# Fitting a nanobody to a streptococcal abortive phage resistance protein

The surface this nanobody covers on the Streptococcus abortive phage resistance protein combines helices, bearing hydrophobic and charged side chains, with a glycine-containing loop. All structures and binding effects here are computed; none has been measured.

Target: MARKKSRGRQNPPQIQIYTEGQTEVLYFNQLKKHFRVKDRKKLTIKHLNKQGLNLFHHANTLYRKHDFDVSPTDIVLVIDNDQTSISDLERLKEGCHQKGYQVIFSNHSFELWILLHFERVSTFMENQALLRRLNQVIGGKYQKTDEHFIEKLVSKVHQAIEYSKEIPAEIIDFSRNPYTNAGKIIPSLFIIDNIL

Starting binder: EVQLVESGGGLVQAGGSLRLSCAASGSTLSDYGLRWYRQAPGKQRELVASIWKVFPDDYVDSVKGRFTISRDNAENTLYLQMNSLKPEDTAVYYCWDPGYSDDDAGYWGQGTQVTVSS

The two are predicted to dock like this:
């Protein structure tokens, strides 16, 4: 077993966030810009252009490339229910548990987490209803590529964390709607205090 | 389709004030993130101010305390009050309404020139 000799870390510990969509990349980059990463870890966010179980398999390939000095528990997959079957999600959950990866899951989509920046959510919503509600709240059509909106949005991340506490997130439940555990995992990655 | 027409630009001495207007026709201004941008010669267009339904008004650091964004729904008009003007504020100023379209571009005005002499 050609394991490298460990004398303590030569490089800073890293966090790798792998996302299904570009909106999540913009969001986590804005968090990274405005908040310190816990334990001074170096944080990298990548849109892998893969969905569900394929995202997990691609993350395994990246982990095996040996250009990572990263703990499996510092690999975070960001997924939602929009384009992935329940059976594939359960396989992903089991695989991530076996590997030690973390999963941020939002039902029906990451836009639930966005909506939580503005209001509490307790009502079942299919994705179209979720987007319609988000449009009503923000006063216009939500635009995934609007970097300035996302920059303003992260100023409300503390509110999103508070509002998400009404959604039990101890275990991932792919059938629960609304569901997100972003409010549990984000504070474990970033020091959420005041926007600097 | 929304049409946006800026007005109120001109030549002003440093320390002076101007009020820019952006009148919309064809549809009402959206509540979502209306913005003023500016572009100085040879530079990229930069965000100056934004007004939102759900966020506090926002400004680029160089104009904070000097510029105020506002809107008048009865007149369907967005404003930028510019006080204590400096030569570095010289630019073409554009209003932008993201609208309700699925298009990523939104609606731009034609721009109005602001020139601040020293």
């Amino acid at each position: 077993m050609a394991r490298k000799k460990s004398r303590g870390r030569q490089n800073p510990p890293q966090i790798q966030i792998y996302t299904e969509g570009q909106t999540e990349v913009l969001y986590f980059n804005q968090l990274k810009k405005h908040f310190r990463v816990k334990d001074r870890k170096k944080l990298t966010i990548k849109h892998l252009n893969k969905q569900g179980l394929n995202l997990f398999h691609h993350a395994n390939t990246l982990y095996r490339k040996h250009d990572f000095d990263v703990s499996p528990t510092d690999i975070v997959l960001v997924i939602d229910n929009d384009q992935t079957s329940i059976s594939d999600l359960e396989r992903l959950k089991e695989g991530c548990h076996q590997k030690g990866y973390q999963v941020i899951f939002s039902n029906h989509s990451f836009e639930l987490w966005i909506l939580l920046h503005f209001e509490r959510v307790s009502t079942f919503m299919e994705n179209q209803a979720l987007l319609r509600r988000l449009n009503q709240v923000i006063g216009g059509k939500y635009q995934k590529t609007d970097e300035h909106f996302i920059e303003k949005l992260v100023s409300k991340v503390h509110q999103a964390i508070e509002y998400s506490k009404e959604i039990p997130a101890e275990i991932i439940d792919f059938s629960r709607n609304p569901y997100t555990n972003a409010g549990k995992i984000i504070p474990s990655l970033f020091i959420i205090d005041n926007i600097l | 389709e929304v049409q946006l027409v800026e007005s109120g630009g001109g030549l002003v001495q440093a320390g002076g004030s101007l009020r820019l207007s952006c009148a919309a026709s064809g549809s009402t201004l959206s509540d979502y993130g209306l913005r003023w941008y500016r572009q100085a010669p040879g530079k990229q267009r930069e965000l100056v101010a934004s007004i939102w339904k759900v966020f506090p008004d926002d400004y680029v650091d160089s104009v904070k305390g000097r510029f105020t964004i506002s809107r008048d729904n009865a007149e369907n008009t967005l404003y930028l009050q510019m006080n204590s003007l400096k030569p570095e504020d010289t630019a073409v100023y554009y209003c932008w309404d993201p609208g309700y379209s699925d298009d990523d571009a939104g609606y731009w005005g034609q721009g109005t020139q602001v020139t601040v002499s020293s």

Numbering is sequential along each chain, not an antibody scheme. The binder's CDR1 meets the target loop around Gly139, CDR2 lies against the helices, and CDR3 sits near the target's Lys141 and Gln143. Each candidate modifies the current lead, initially the starting binder, and is compared with it.

## Candidate 1

Problem: Would ordering V54I+F55W give me a better binder?

Solution: No, a far worse one is predicted, so the lead stands. In CDR2, Val54 rests against the target's Phe118, Val137 and Ile138, and Phe55 against its Phe118, Phe149, Lys152, Leu153 and Lys156. The variant has no reliable placement. Both side chains grow, suggesting crowding, but neither can be blamed alone.

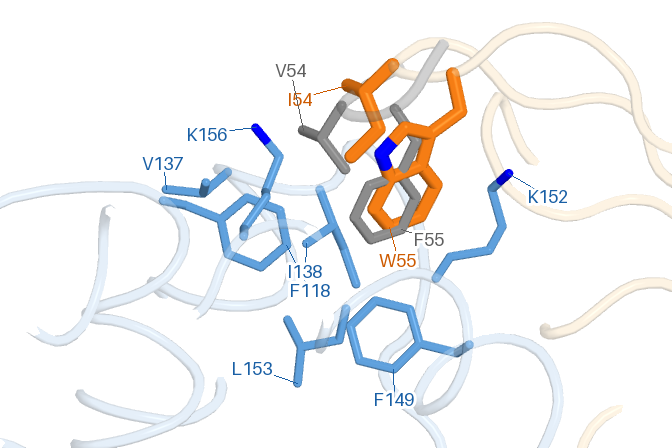
V54I+F55W near the target's Phe118, Ile138 and Phe149, with old side chains gray, new ones orange and target residues blue. In every panel, a dashed line is a polar contact in that particular model; the text follows the consensus of the predictions, so the two can differ.

## Candidate 2

Problem: What would you expect from Y100S?

Solution: Expect roughly unchanged binding, leaving the lead in place. CDR3's Tyr100 only brushes the target's Gly139, Gly140 and Lys141, and serine just grazes Lys141. The ring apparently contributes little.

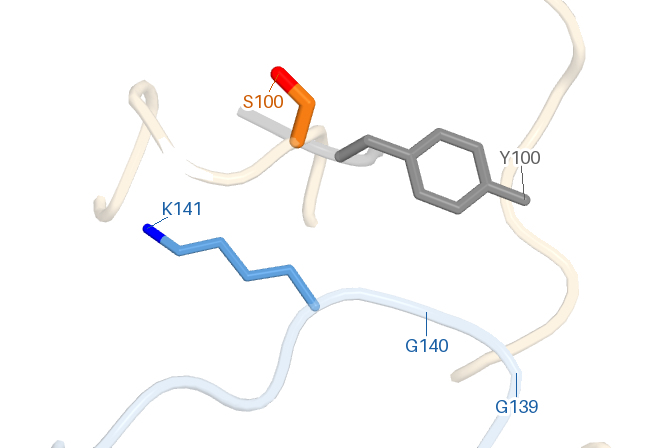
Y100S beside the target's Gly139, Gly140 and Lys141.

## Candidate 3

Problem: How does binding shift, if at all, with F55N?

Solution: Predicted binding falls steeply, and the mutation is dropped. No dependable pose emerges. A small polar amide probably cannot replace a ring lying among the target's Phe118, Phe149 and Leu153.

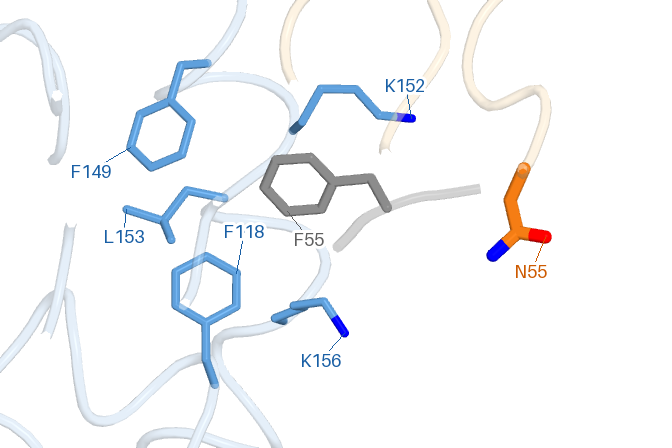
F55N laid onto the earlier pose, near the target's Phe118, Phe149 and Leu153.

## Candidate 4

Problem: Could F55M cost the binder some grip?

Solution: Yes, the modelled grip loosens greatly, so Phe55 stays. Methionine is hydrophobic but flexible, and the complex becomes uncertain. This patch seems to need the ring's shape as well as its greasiness.

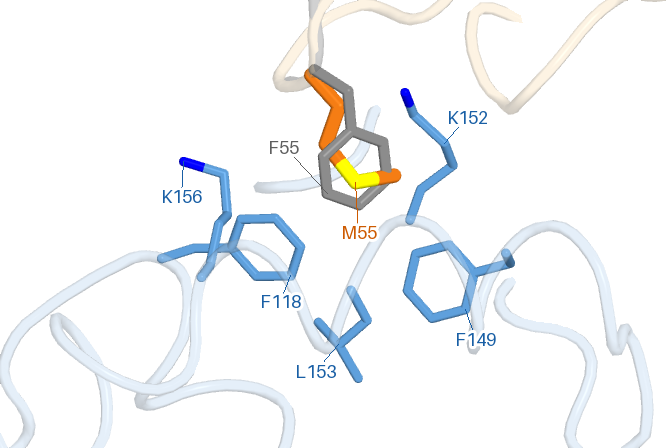
F55M with the target's Phe118, Phe149 and Leu153.

## Candidate 5

Problem: Would W52M give me a better binder?

Solution: No, the prediction is far worse, and the lead holds. CDR2's Trp52 lies against the target's His148, Phe149 and Lys152. With methionine, no convincing arrangement appears, perhaps because a slim chain cannot cover what the broad indole does.

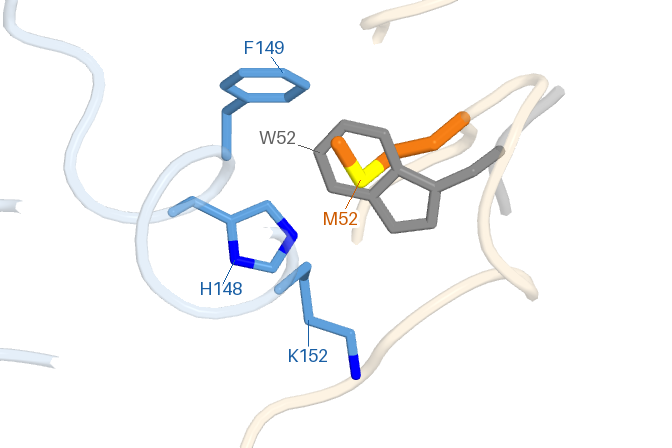
W52M with the target's His148, Phe149 and Lys152.

## Candidate 6

Problem: What should we expect from G33T+Y100S?

Solution: Expect about the same binding; neither mutation is kept. In CDR1, Gly33 has no steady contact, whereas threonine hydrogen-bonds to the target backbone at Ile138 and Gly139. Ser100 skims the target's Asn135 and Lys141. The binder's Gly99 gains a backbone bond to Lys141, but its Asp31 loses hold of Gly139, so gains and losses may cancel.

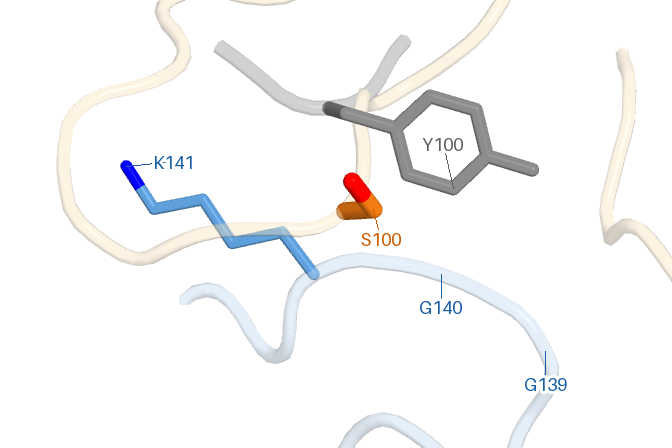
Y100S beside the target's Gly139, Gly140 and Lys141.

## Candidate 7

Problem: Which way, if any, does S50Y shift binding?

Solution: Sharply downward in the prediction, so the lead remains. CDR2's Ser50 hydrogen-bonds to the target's His148. Tyrosine also offers a hydroxyl, but on a bulky ring that may not fit, and no trustworthy pose results.

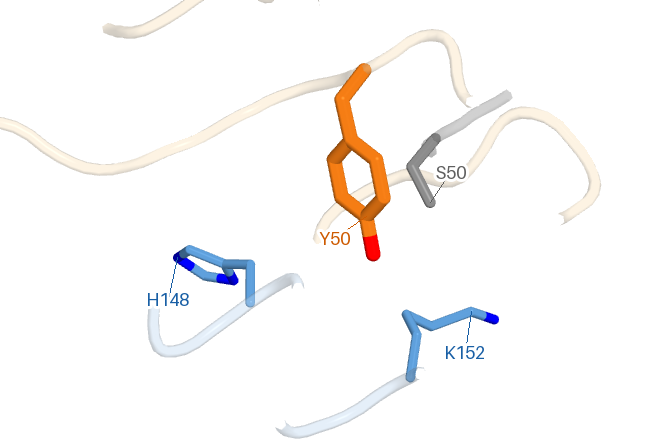
S50Y near the target's His148 and Lys152.

## Candidate 8

Problem: Could S50Q loosen the binder's grip?

Solution: Yes, the computed grip is much weaker, and Ser50 stays. Glutamine can form hydrogen bonds, yet the binder's placement is again unresolved. The spot beside the target's His148 probably needs a short side chain.

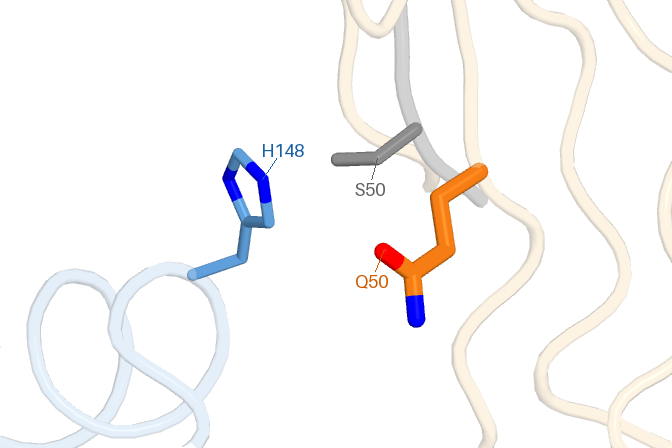
S50Q beside the target's His148.

## Candidate 9

Problem: Is D102I a better binder to order?

Solution: No, it is predicted to be worse and is set aside. CDR3's Asp102 lightly touches the target's Lys141. Isoleucine bonds to that lysine through its backbone, while the binder's Asp58 stops packing against the target's Lys152. Removing a negative charge near Lys141 may explain the decline.

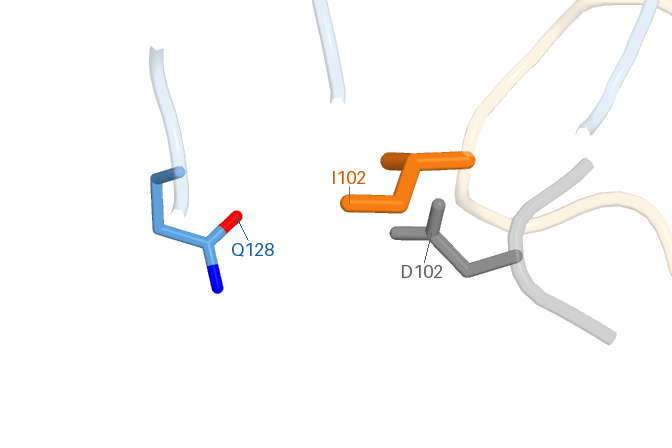
D102I with the target's Gln128, the old binder laid onto the new pose.

## Candidate 10

Problem: What would you expect if D104L were applied?

Solution: Expect stronger binding, probably; this becomes the current lead. CDR3's Asp104 hardly reaches the target's Gln143, whereas leucine nestles against Gln143 and Asp146. The binder's Ser101 also gains a backbone hydrogen bond to Gln143. Better packing and less repulsion from Asp146 are plausible reasons.

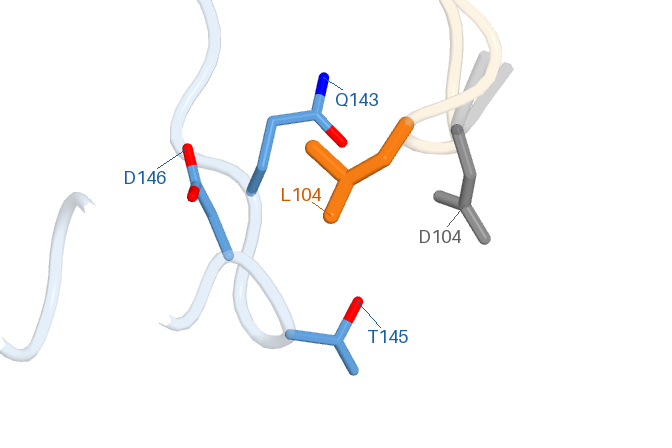
D104L with the target's Gln143, Thr145 and Asp146.

## Candidate 11

Problem: Can you tell me how binding shifts with Y100N+L104Y?

Solution: Predicted binding shifts upward, and both mutations enter the current lead. Tyr100 now rests on the target's Gly140, while asparagine only grazes Lys141. Tyr104 makes no steady contact, giving up leucine's packing on the target's Gln143 and Asp146. These contacts do not explain the gain, and neither mutation can be credited alone.

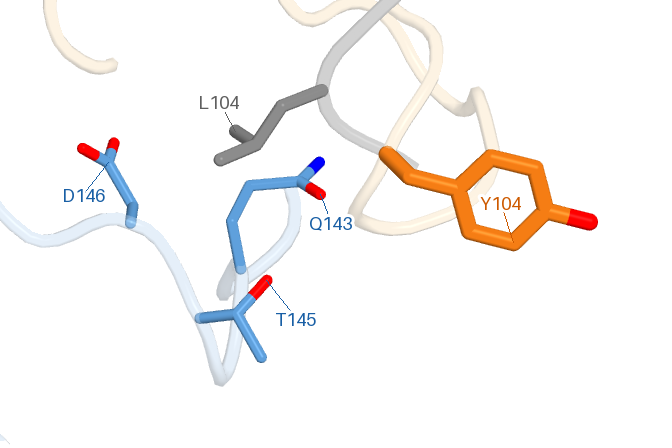
L104Y near the target's Gln143, Thr145 and Asp146.

## Candidate 12

Problem: Could F55I cost the binder some of its hold?

Solution: Yes, a large loss is predicted, so the lead is unchanged. No credible pose is found. Branched isoleucine, though hydrophobic, presumably cannot reproduce the flat ring's fit against the target's Phe118, Phe149 and Leu153.

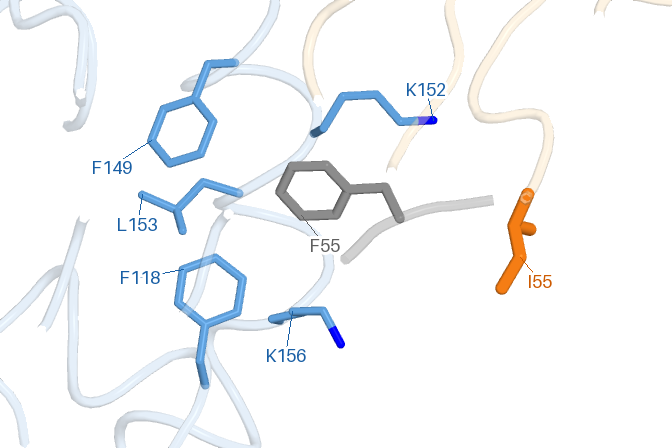
F55I laid onto the earlier pose, near the target's Phe118, Phe149 and Leu153.

## Candidate 13

Problem: Would ordering V54I+S101T improve on what I have?

Solution: No, the modelled binder is worse, and both mutations are discarded. Ile54 keeps valine's contacts with the target's Phe118 and Ile138 but loses Val137, and neighboring Lys53 lets go of Val137 and Ile138. In CDR3, Thr101 makes a backbone bond to the target's Gln143, which serine only brushes in the current lead. Disturbed CDR2 packing is a plausible cause, though neither mutation is isolated.

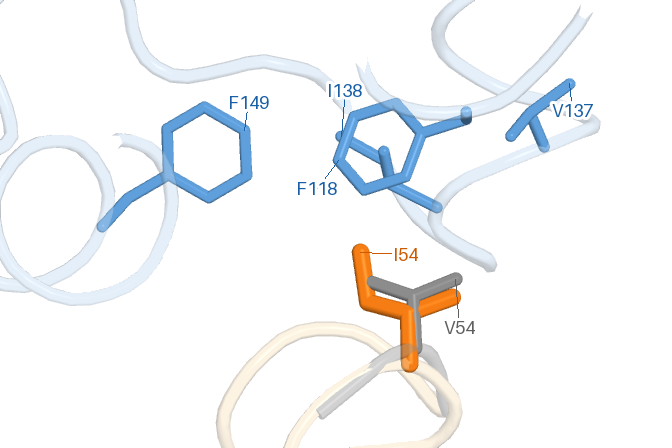
V54I with the target's Phe118, Val137, Ile138 and Phe149.

## Candidate 14

Problem: What would you expect from V54W?

Solution: Expect much weaker binding; Val54 stays. Tryptophan reaches the target's Lys156 and bonds to the Val137 backbone but leaves Ile138. Despite new contacts elsewhere, the binder's Tyr32 loses hydrogen bonds to Gly139 and Asp146, and its Lys53 loses one to the Gln136 backbone. The large ring seems to push its neighbors out of position.

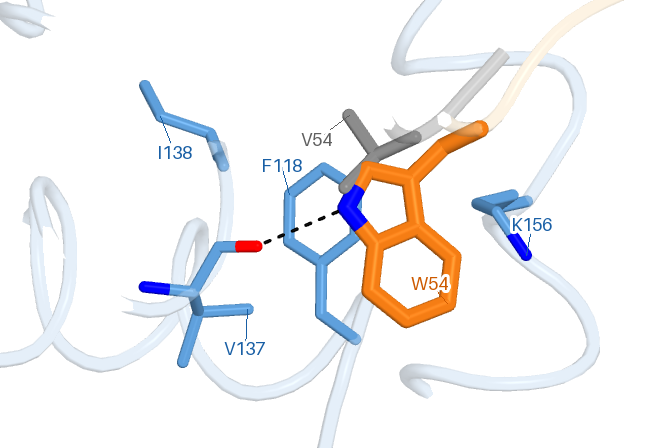
V54W with the target's Phe118, Val137, Ile138 and Lys156.

## Candidate 15

Problem: Does binding shift with P98A?

Solution: It shifts upward in the prediction, making this the current lead. CDR3's Pro98 has no lasting contact, whereas alanine sits against the target's Gln143. The binder's Tyr104 gains packing on Thr145, though its Val54 loses Val137. Removing proline's backbone constraint may let CDR3 settle closer.

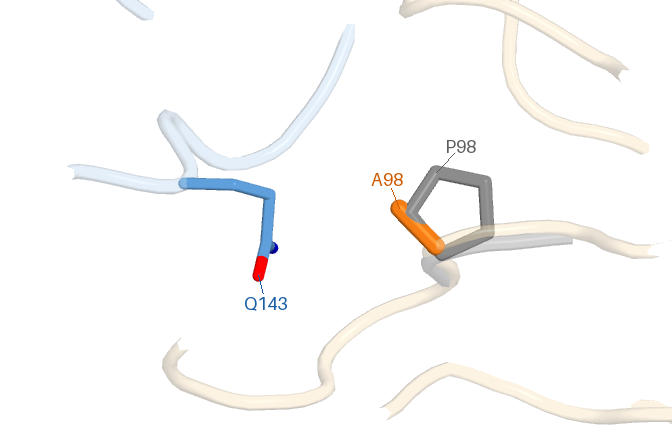
P98A beside the target's Gln143.

## Candidate 16

Problem: Could S30Q weaken the binder's grip?

Solution: No, the predicted grip stays about the same, so the lead stands. CDR1's Ser30 skims the target's Gly139, while the longer glutamine rests on Gly140. The binder's Val54 regains Val137, but its Asp103 loses a backbone bond to Gln143, apparently an even trade.

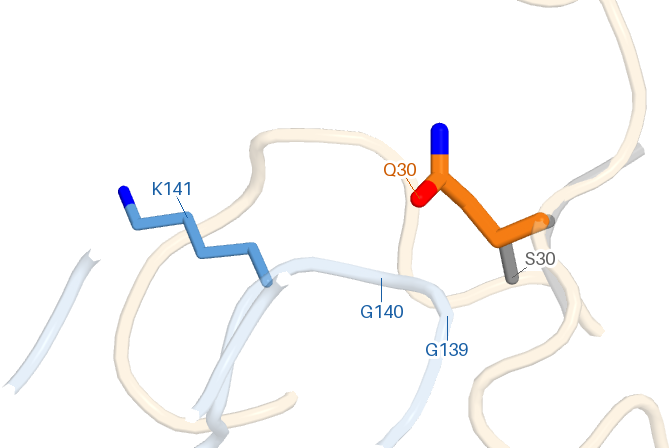
S30Q near the target's Gly139, Gly140 and Lys141.

## Candidate 17

Problem: Would F55Y+D103S give me a better binder?

Solution: No, a far worse one is predicted, and it is not kept. Tyrosine adds a hydroxyl to the ring facing the target's hydrophobic patch, and serine replaces CDR3's Asp103, whose backbone bonds to the target's Gln143. No reliable pose remains. The other results at position 55 cast suspicion on tyrosine, but D103S could contribute.

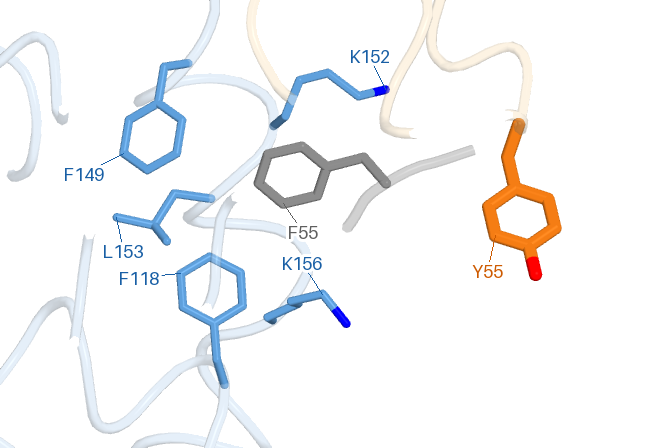
F55Y laid onto the earlier pose, near the target's Phe118, Phe149 and Leu153.

## What this target wants

The best design is candidate 15, carrying P98A+Y100N+D104Y relative to the start. Its predicted binding is far better, and its interface is modelled with confidence.

Final binder: EVQLVESGGGLVQAGGSLRLSCAASGSTLSDYGLRWYRQAPGKQRELVASIWKVFPDDYVDSVKGRFTISRDNAENTLYLQMNSLKPEDTAVYYCWDAGNSDDYAGYWGQGTQVTVSS

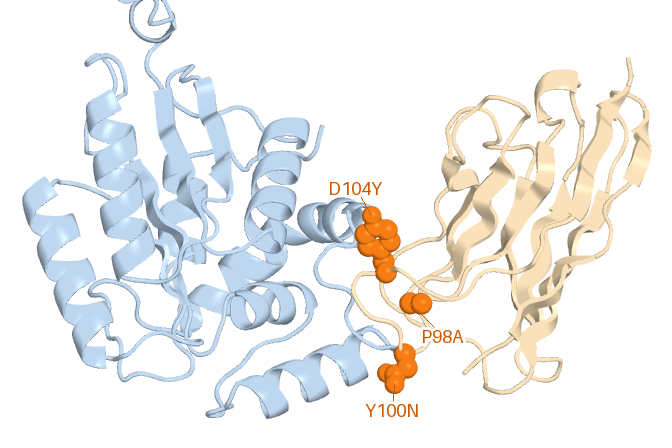
The whole final complex, with the target pale blue, the binder pale orange and side chains that differ from the start as orange spheres.

The predictions favor preserving CDR2: phenylalanine at 55 against the target's Phe118, Phe149 and Leu153, tryptophan at 52 against His148, Phe149 and Lys152, compact valine at 54, and a short hydrogen-bonding serine at 50. Around this core, the binder's Asp31 and Tyr32 bond to the target's Gly139 backbone, while its Arg35 and Asp58 form salt bridges with Asp146 and Lys152. These supporting residues are untested by mutation.

The predicted gains come from CDR3, along the target's Lys141 to Asp146. They favor alanine at 98, an acid at 102 to pair with Lys141, and a sizeable uncharged residue at 104, finally tyrosine alongside Asn100. They argue against replacing the CDR2 rings, adding bulk at 50 or 54, or placing an acid at 104 near the target's Asp146.